Mutating a minibinder against a DUF5615 domain-containing protein

The target is a bacterial DUF5615 domain-containing protein, possibly just one domain of it.

Target sequence: MKVYLDDDMDSNVLIGLLEKAGHKVVSPRAAGTRGQTDENHLRYAAEQGFVLLTANAVDFIELHQQWMSRRETHHGILIVYRENNPVQDMTLQEIAQAITRVERSGLGLENSYQNLNFWRGGGQA

Starting binder, 64 residues: QYDFDKYLKEIKAEAKKSGSKDYYGLFLRITGFSKKDASGLSESAFTEKNIEKIVEIFKERFNN

A model of the two together, with the target as the first chain:
């Protein structure tokens, strides 16, 4: 999957895990978009053919709804929901695995947002 | 307790019969799932293109 990271997901550890899983990853640092608005991040991802990964549910759901009302399109938004609780929050490894599960499902992501936590594995043997 | 192969057939049949493109509403009504149970996938993902994959996702999650 081609994944563009929002600023709040721009982690060298996460990039490494995603690349090891076979994903193509672009960070704001690499794209030259660091510190830009949430809409600029979504526009970059949409124009470059990337799915956007973010932990900022409120702002990106609102942006998604605004874009749909304006008939603008994107390649999908994956949202990591966090509660600042290391027992409940996904680790970076779990995030990378969840993204792989989304890709393997074959679900069309265009013009939608998804709760990535839904794809948190059965890390069960 | 869930027969997802039957649910998929019913969803497709009802969509054809009614001309409805509301696959989210059809999925909830036919499967009996609450919005909470289905909330992992956004309503916007419930399209004609995705409905078979969505049913398979839930089949794997709830029948395994």
């Amino acid at each position: 999957m081609k994944v563009y990271l929002d600023d709040d997901m721009d982690s060298n550890v996460l990039i490494g895990l995603l690349e090891k899983a076979g994903h193509k990853v672009v960070s704001p640092r690499a794209a030259g978009t660091r510190g830009q608005t949430d809409e600029n991040h979504l526009r970059y991802a949409a124009e470059q053919g990337f799915v956007l990964l973010t932990a900022n549910a409120v702002d990106f759901i609102e942006l998604h709804q605004q874009w749909m009302s304006r008939r603008e399109t994107h390649h999908g938004i994956l949202i990591v929901y966090r509660e600042n609780n290391p027992v409940q929050d996904m680790t970076l490894q779990e995030i990378a695995q969840a993204i792989t599960r989304v890709e393997r499902s074959g679900l069309g992501l265009e013009n939608s947002y998804q709760n990535l936590n839904f794809w948190r594995g059965g890390g069960q043997a | 307790q869930y027969d997802f192969d039957k649910y998929l057939k019913e969803i497709k049949a009802e969509a054809k019969k009614s001309g409805s493109k509301d696959y989210y509403g059809l999925f909830l009504r036919i499967t009996g799932f609450s919005k909470k149970d289905a909330s992992g996938l956004s309503e916007s993902a419930f399209t004609e293109k995705n409905i078979e994959k969505i049913v398979e996702i839930f089949k794997e999650r709830f029948n395994n």

The site lies near the target's C-terminus. It runs from S105 in a helix, through a loop spanning G106 to S112 and a short strand from Y113 to N115, to F118 and W119 in the next helix. All structures and binding effects here come from computation, not experiment. Each mutant is built on, and compared with, the best design so far, which I call the reference.

1. Carrying G40L, the binder is predicted to hold the target about as well as the starting design does. A flexible loop glycine becomes a bulky hydrophobic residue, but neither version docks reliably enough to assign contacts. The start remains the reference.

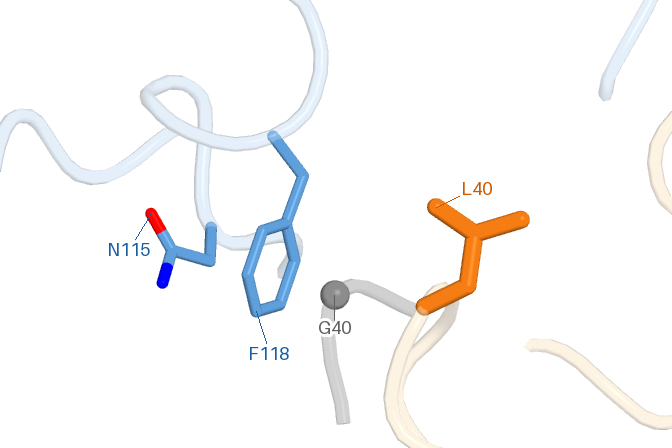
G40L with target N115 and F118, showing the old residue in gray, the new one in orange and the target's residues in blue. The close-ups each come from a single predicted structure, whose polar contacts are dashed; the text follows the consensus of the predictions, so the two can differ.

2. S42V/I54H is likely a setback. It removes a hydroxyl from the binder's loop and puts a polar ring in place of a hydrophobic side chain in its fourth helix. With no trustworthy complex, I cannot attribute the loss to either change.

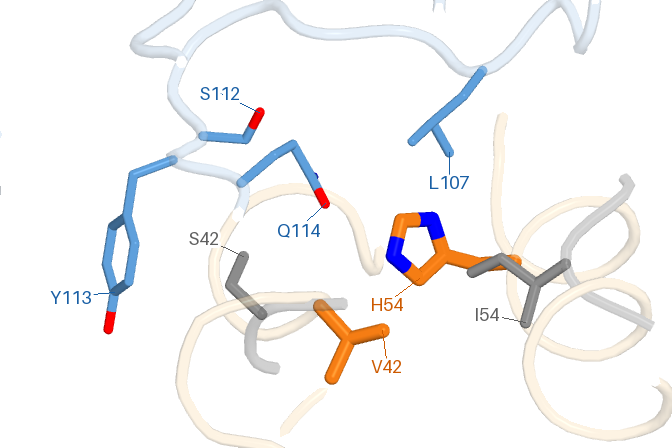
S42V/I54H with target L107, S112, Y113 and Q114.

3. Once I54V/I57L is in the sequence, affinity is expected to be lower. Both mutations in helix 4 are conservative, one trimming a methyl group and the other moving a branch point. The docking stays uncertain, so contacts offer no explanation.

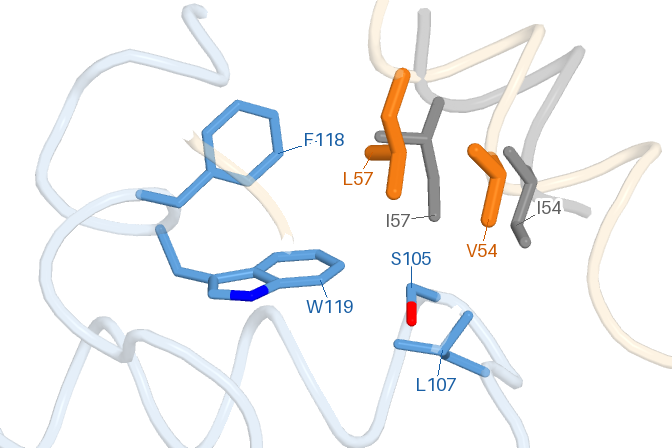
I54V/I57L with target S105, L107, F118 and W119.

4. Next is S42T, which is modelled as binding about as tightly as the reference and is not kept. Threonine retains the hydroxyl at this loop position and adds a methyl group, but the binder still has no well-defined position on the target.

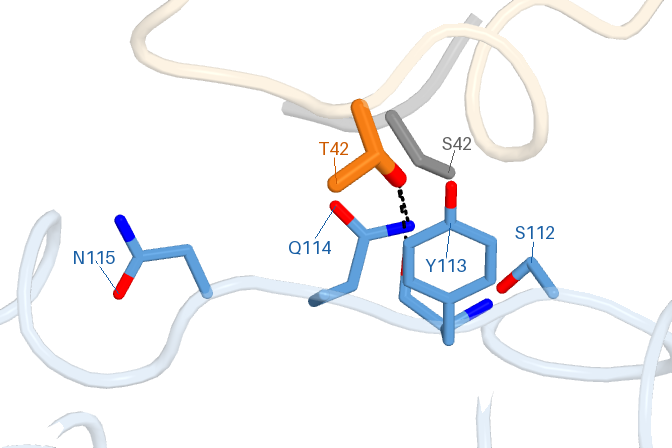
S42T with target S112, Y113, Q114 and N115.

5. With I54G/I57E, the binder is predicted to bind less avidly. Helix 4 gives up two hydrophobic side chains for a glycine, which tends to destabilize helices, and a charge. Either could hurt, though there is no dependable interface in which to check.

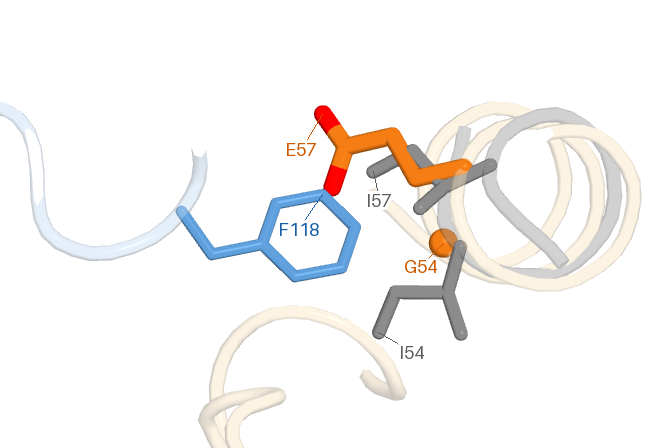
I54G/I57E with target F118, the old binder superposed on the new pose.

6. S42D/R61E, when placed in the reference, shifts computed binding unfavorably. It adds a carboxylate to the loop and reverses a charge in helix 4. The binding mode is unresolved before and after, which leaves the cause open.

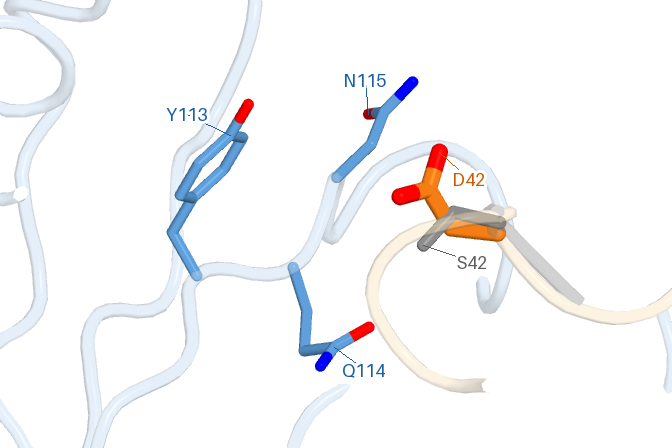
S42D with target Y113, Q114 and N115, the old binder superposed on the new pose.

7. Carrying K53R, the binder forms a predicted interaction that roughly matches the reference's. This position in helix 4 stays long and positively charged, and the docking stays ambiguous. We are still working from the starting sequence.

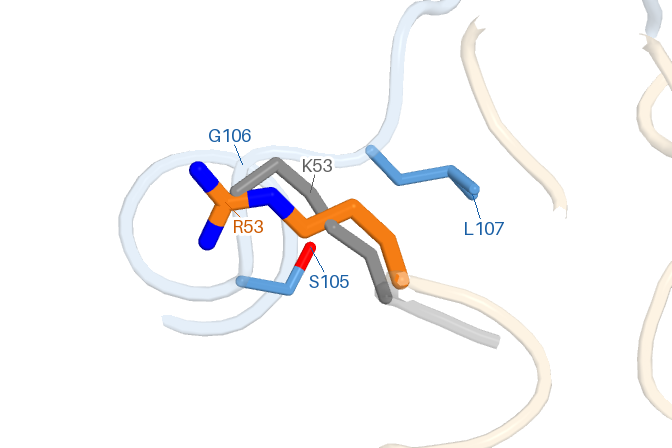
K53R with target S105, G106 and L107.

8. A45L is likely a large improvement, and it becomes the reference. For the first time the binder settles into a well-defined pose, with its loop residue L45 packed against target L109, S112 and Q114. My reading is that leucine reaches a partly hydrophobic patch between the target's loop and strand that alanine is too short to fill, and so anchors the surrounding binder loop.

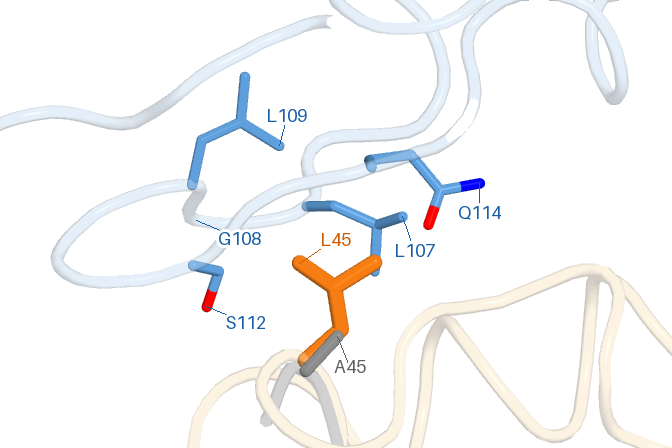
A45L with target L107, G108, L109, S112 and Q114.

9. Once S42L/N50Y is introduced, predicted affinity is far lower. In the reference, binder S42 hydrogen-bonds to the backbone of target Y113 and, through its own backbone, to Q114. Binder N50, in helix 4, rests on target L107 and hydrogen-bonds to the G108 backbone. The mutant no longer docks convincingly. Small polar side chains probably suit these close approaches to the target's main chain, but the two mutations cannot be separated here.

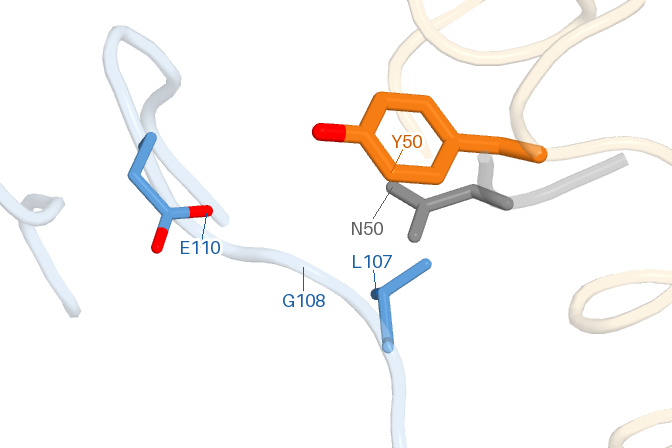
N50Y with target L107, G108 and E110.

10. Here the mutation is S44L, and the result is a looser binder in the model. Leucine still lies against target S112 and also reaches Y113, while binder S42 gains packing against target Q114. However, the loop loses its backbone hydrogen bonds from position 44 to target S112 and from G40 and S42 to target Q114. Binder L45 also leaves target S112. The extra bulk seems to push the loop out of alignment, at a cost the new packing does not repay.

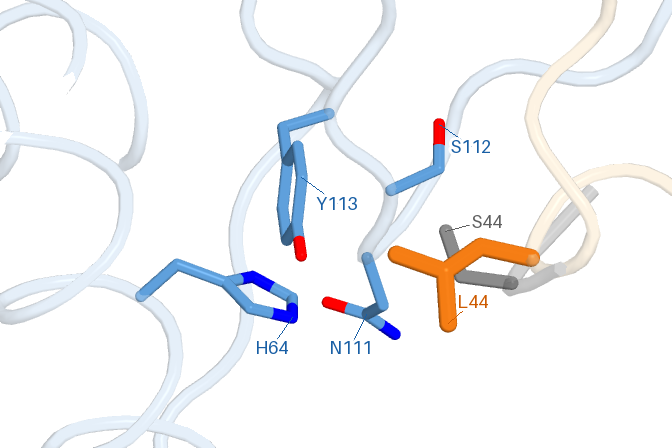
S44L with target H64, N111, S112 and Y113.

11. With G40F, the binder is expected to bind much as before, so the reference stands. The loop's backbone hydrogen bond to target Q114 survives, and the new ring lies against target F118. Meanwhile binder L41 loses target F118 and W119, and binder I57 loses F118. It looks like an even exchange of hydrophobic contacts.

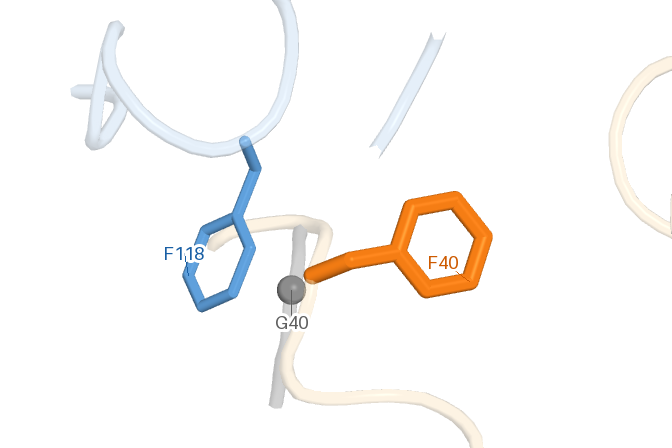
G40F with target F118.

12. F58Y/F62L, when placed in the reference, shifts predicted binding favorably, and both mutations are carried forward. Neither phenylalanine in helix 4 touches the target consistently. Afterward, Y58 only grazes target F118 and L62 still has no stable contact. The contacts hardly explain the gain, which could come from either mutation, perhaps through the binder's own packing.

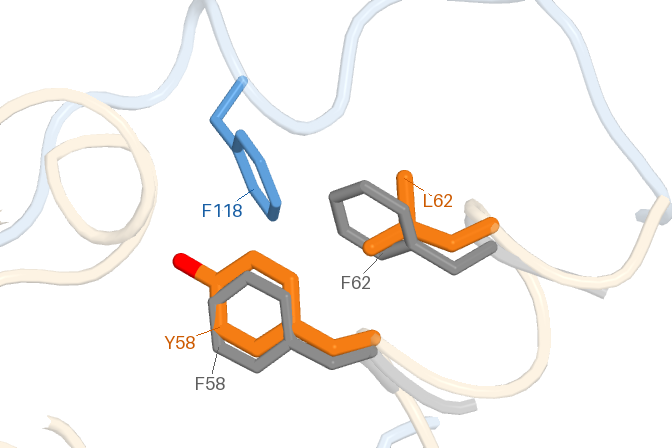
F58Y/F62L with target F118.

13. Carrying L45Y, the binder forms a far weaker computed interaction than the reference. Leucine fits against target L109, S112 and Q114, whereas with tyrosine the complex loses its defined pose. The long, rigid ring and its hydroxyl presumably do not fit this patch. Taken with the original alanine, this suggests that position 45 needs a side chain of intermediate size.

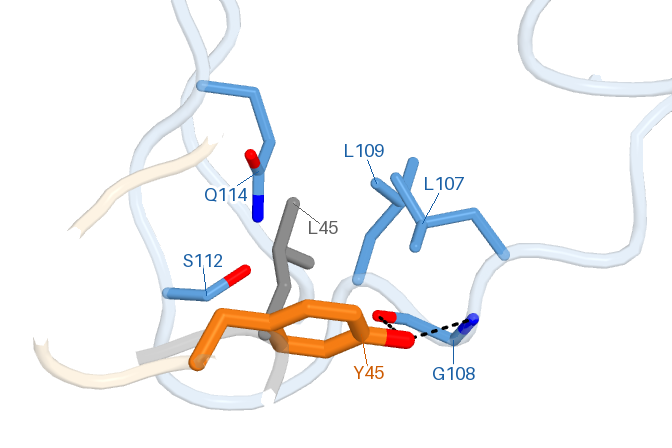
L45Y with target L107, G108, L109, S112 and Q114.

14. S42T, tried again in the current reference, is likely an improvement and is kept. Threonine preserves serine's hydrogen bond to the target Y113 backbone and its backbone hydrogen bond to Q114. It adds packing against Y113 and a further hydrogen bond to Q114. The same change is neutral in mutant 4, plausibly because such a small refinement pays only once the loop is seated on the target.

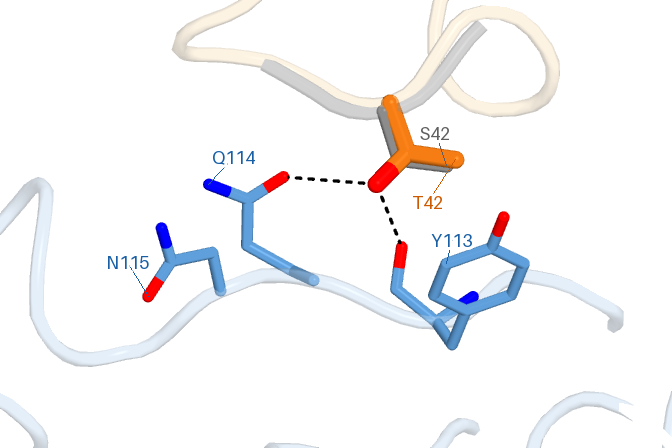
S42T with target Y113, Q114 and N115.

15. Once L45Q/I57V is in the sequence, affinity is predicted to fall sharply. Q45 packs against and hydrogen-bonds to target Q114 but gives up L109 and S112. In helix 4, the shorter V57 holds target F118 and W119 but no longer reaches S105 or L107. Binder G40 and T42 also lose their hydrogen bonds to target Q114. Both hydrophobic anchors appear weakened, and I cannot say which matters more.

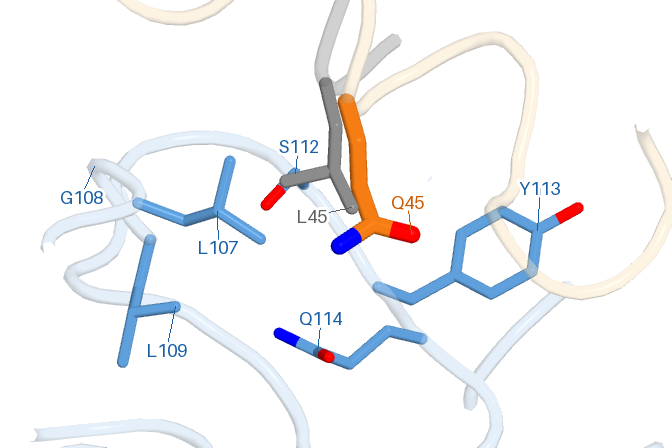
L45Q with target L107, G108, L109, S112, Y113 and Q114.

16. The pair under test is I57H/R61M, and the mutant is modelled as a far looser binder than the reference. Like valine, H57 keeps target F118 and W119 but loses S105 and L107. Binder R61 packs against target F118 and hydrogen-bonds to its backbone, while methionine, with no side-chain donor, merely brushes it. Binder I54 picks up target L107, but S44 loses its backbone hydrogen bond to target S112. Either mutation could be loosening the grip of helix 4.

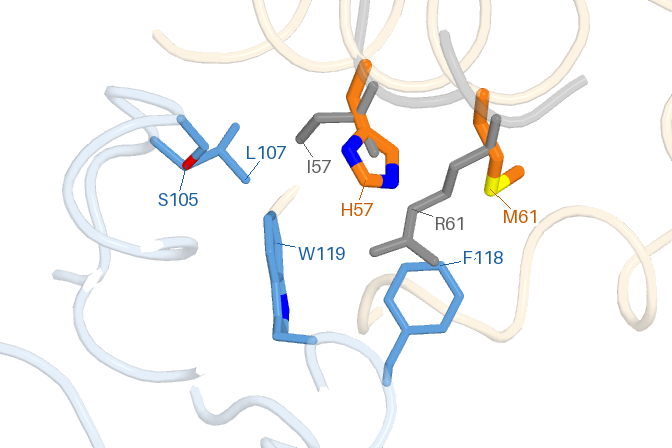
I57H/R61M with target S105, L107, F118 and W119.

The best design overall is mutant 14, which carries S42T/A45L/F58Y/F62L. It is predicted to bind far better than the start, with a confidently modelled interface.

Final sequence: QYDFDKYLKEIKAEAKKSGSKDYYGLFLRITGFSKKDASGLTESLFTEKNIEKIVEIYKERLNN

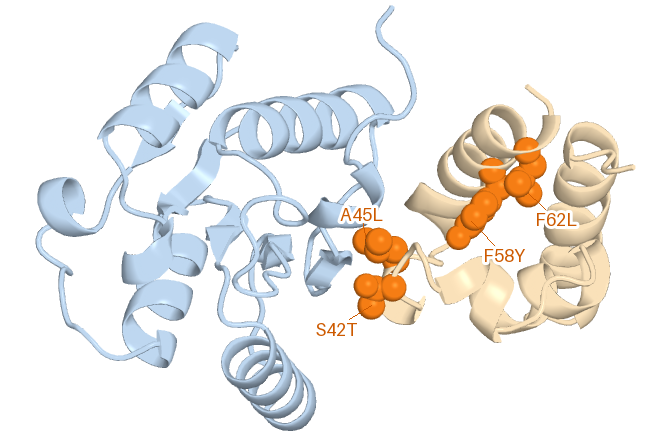
The final complex, with the target in pale blue, the binder in pale orange and the side chains that differ from the start as orange spheres.

The predictions favor a binder that lays a loop along target S112, Y113 and Q114 and anchors it with a medium-sized aliphatic side chain, here L45, against target L109. Around that anchor they favor small hydroxyl residues, T42 and S44, which hydrogen-bond to this stretch of the target. Binder position 40 contributes through its backbone and tolerates more bulk, while L41 covers target F118 and W119.

Helix 4 supplies the rest of the modelled interface. Binder I57 spans target S105, L107, F118 and W119, which appears to need a hydrophobic side chain with isoleucine's reach. Polar N50 and R61 hydrogen-bond to the target backbone at G108 and F118, respectively. These three binder positions change only in double mutants, so their individual importance is inferred. Binder K53 also lies against target G106 and L107, and K49 forms a salt bridge with target E110.

The predictions argue against alanine or tyrosine at binder position 45, against a bulky residue at 44, and against changes that give up the loop's backbone hydrogen bonds for extra hydrophobic contact.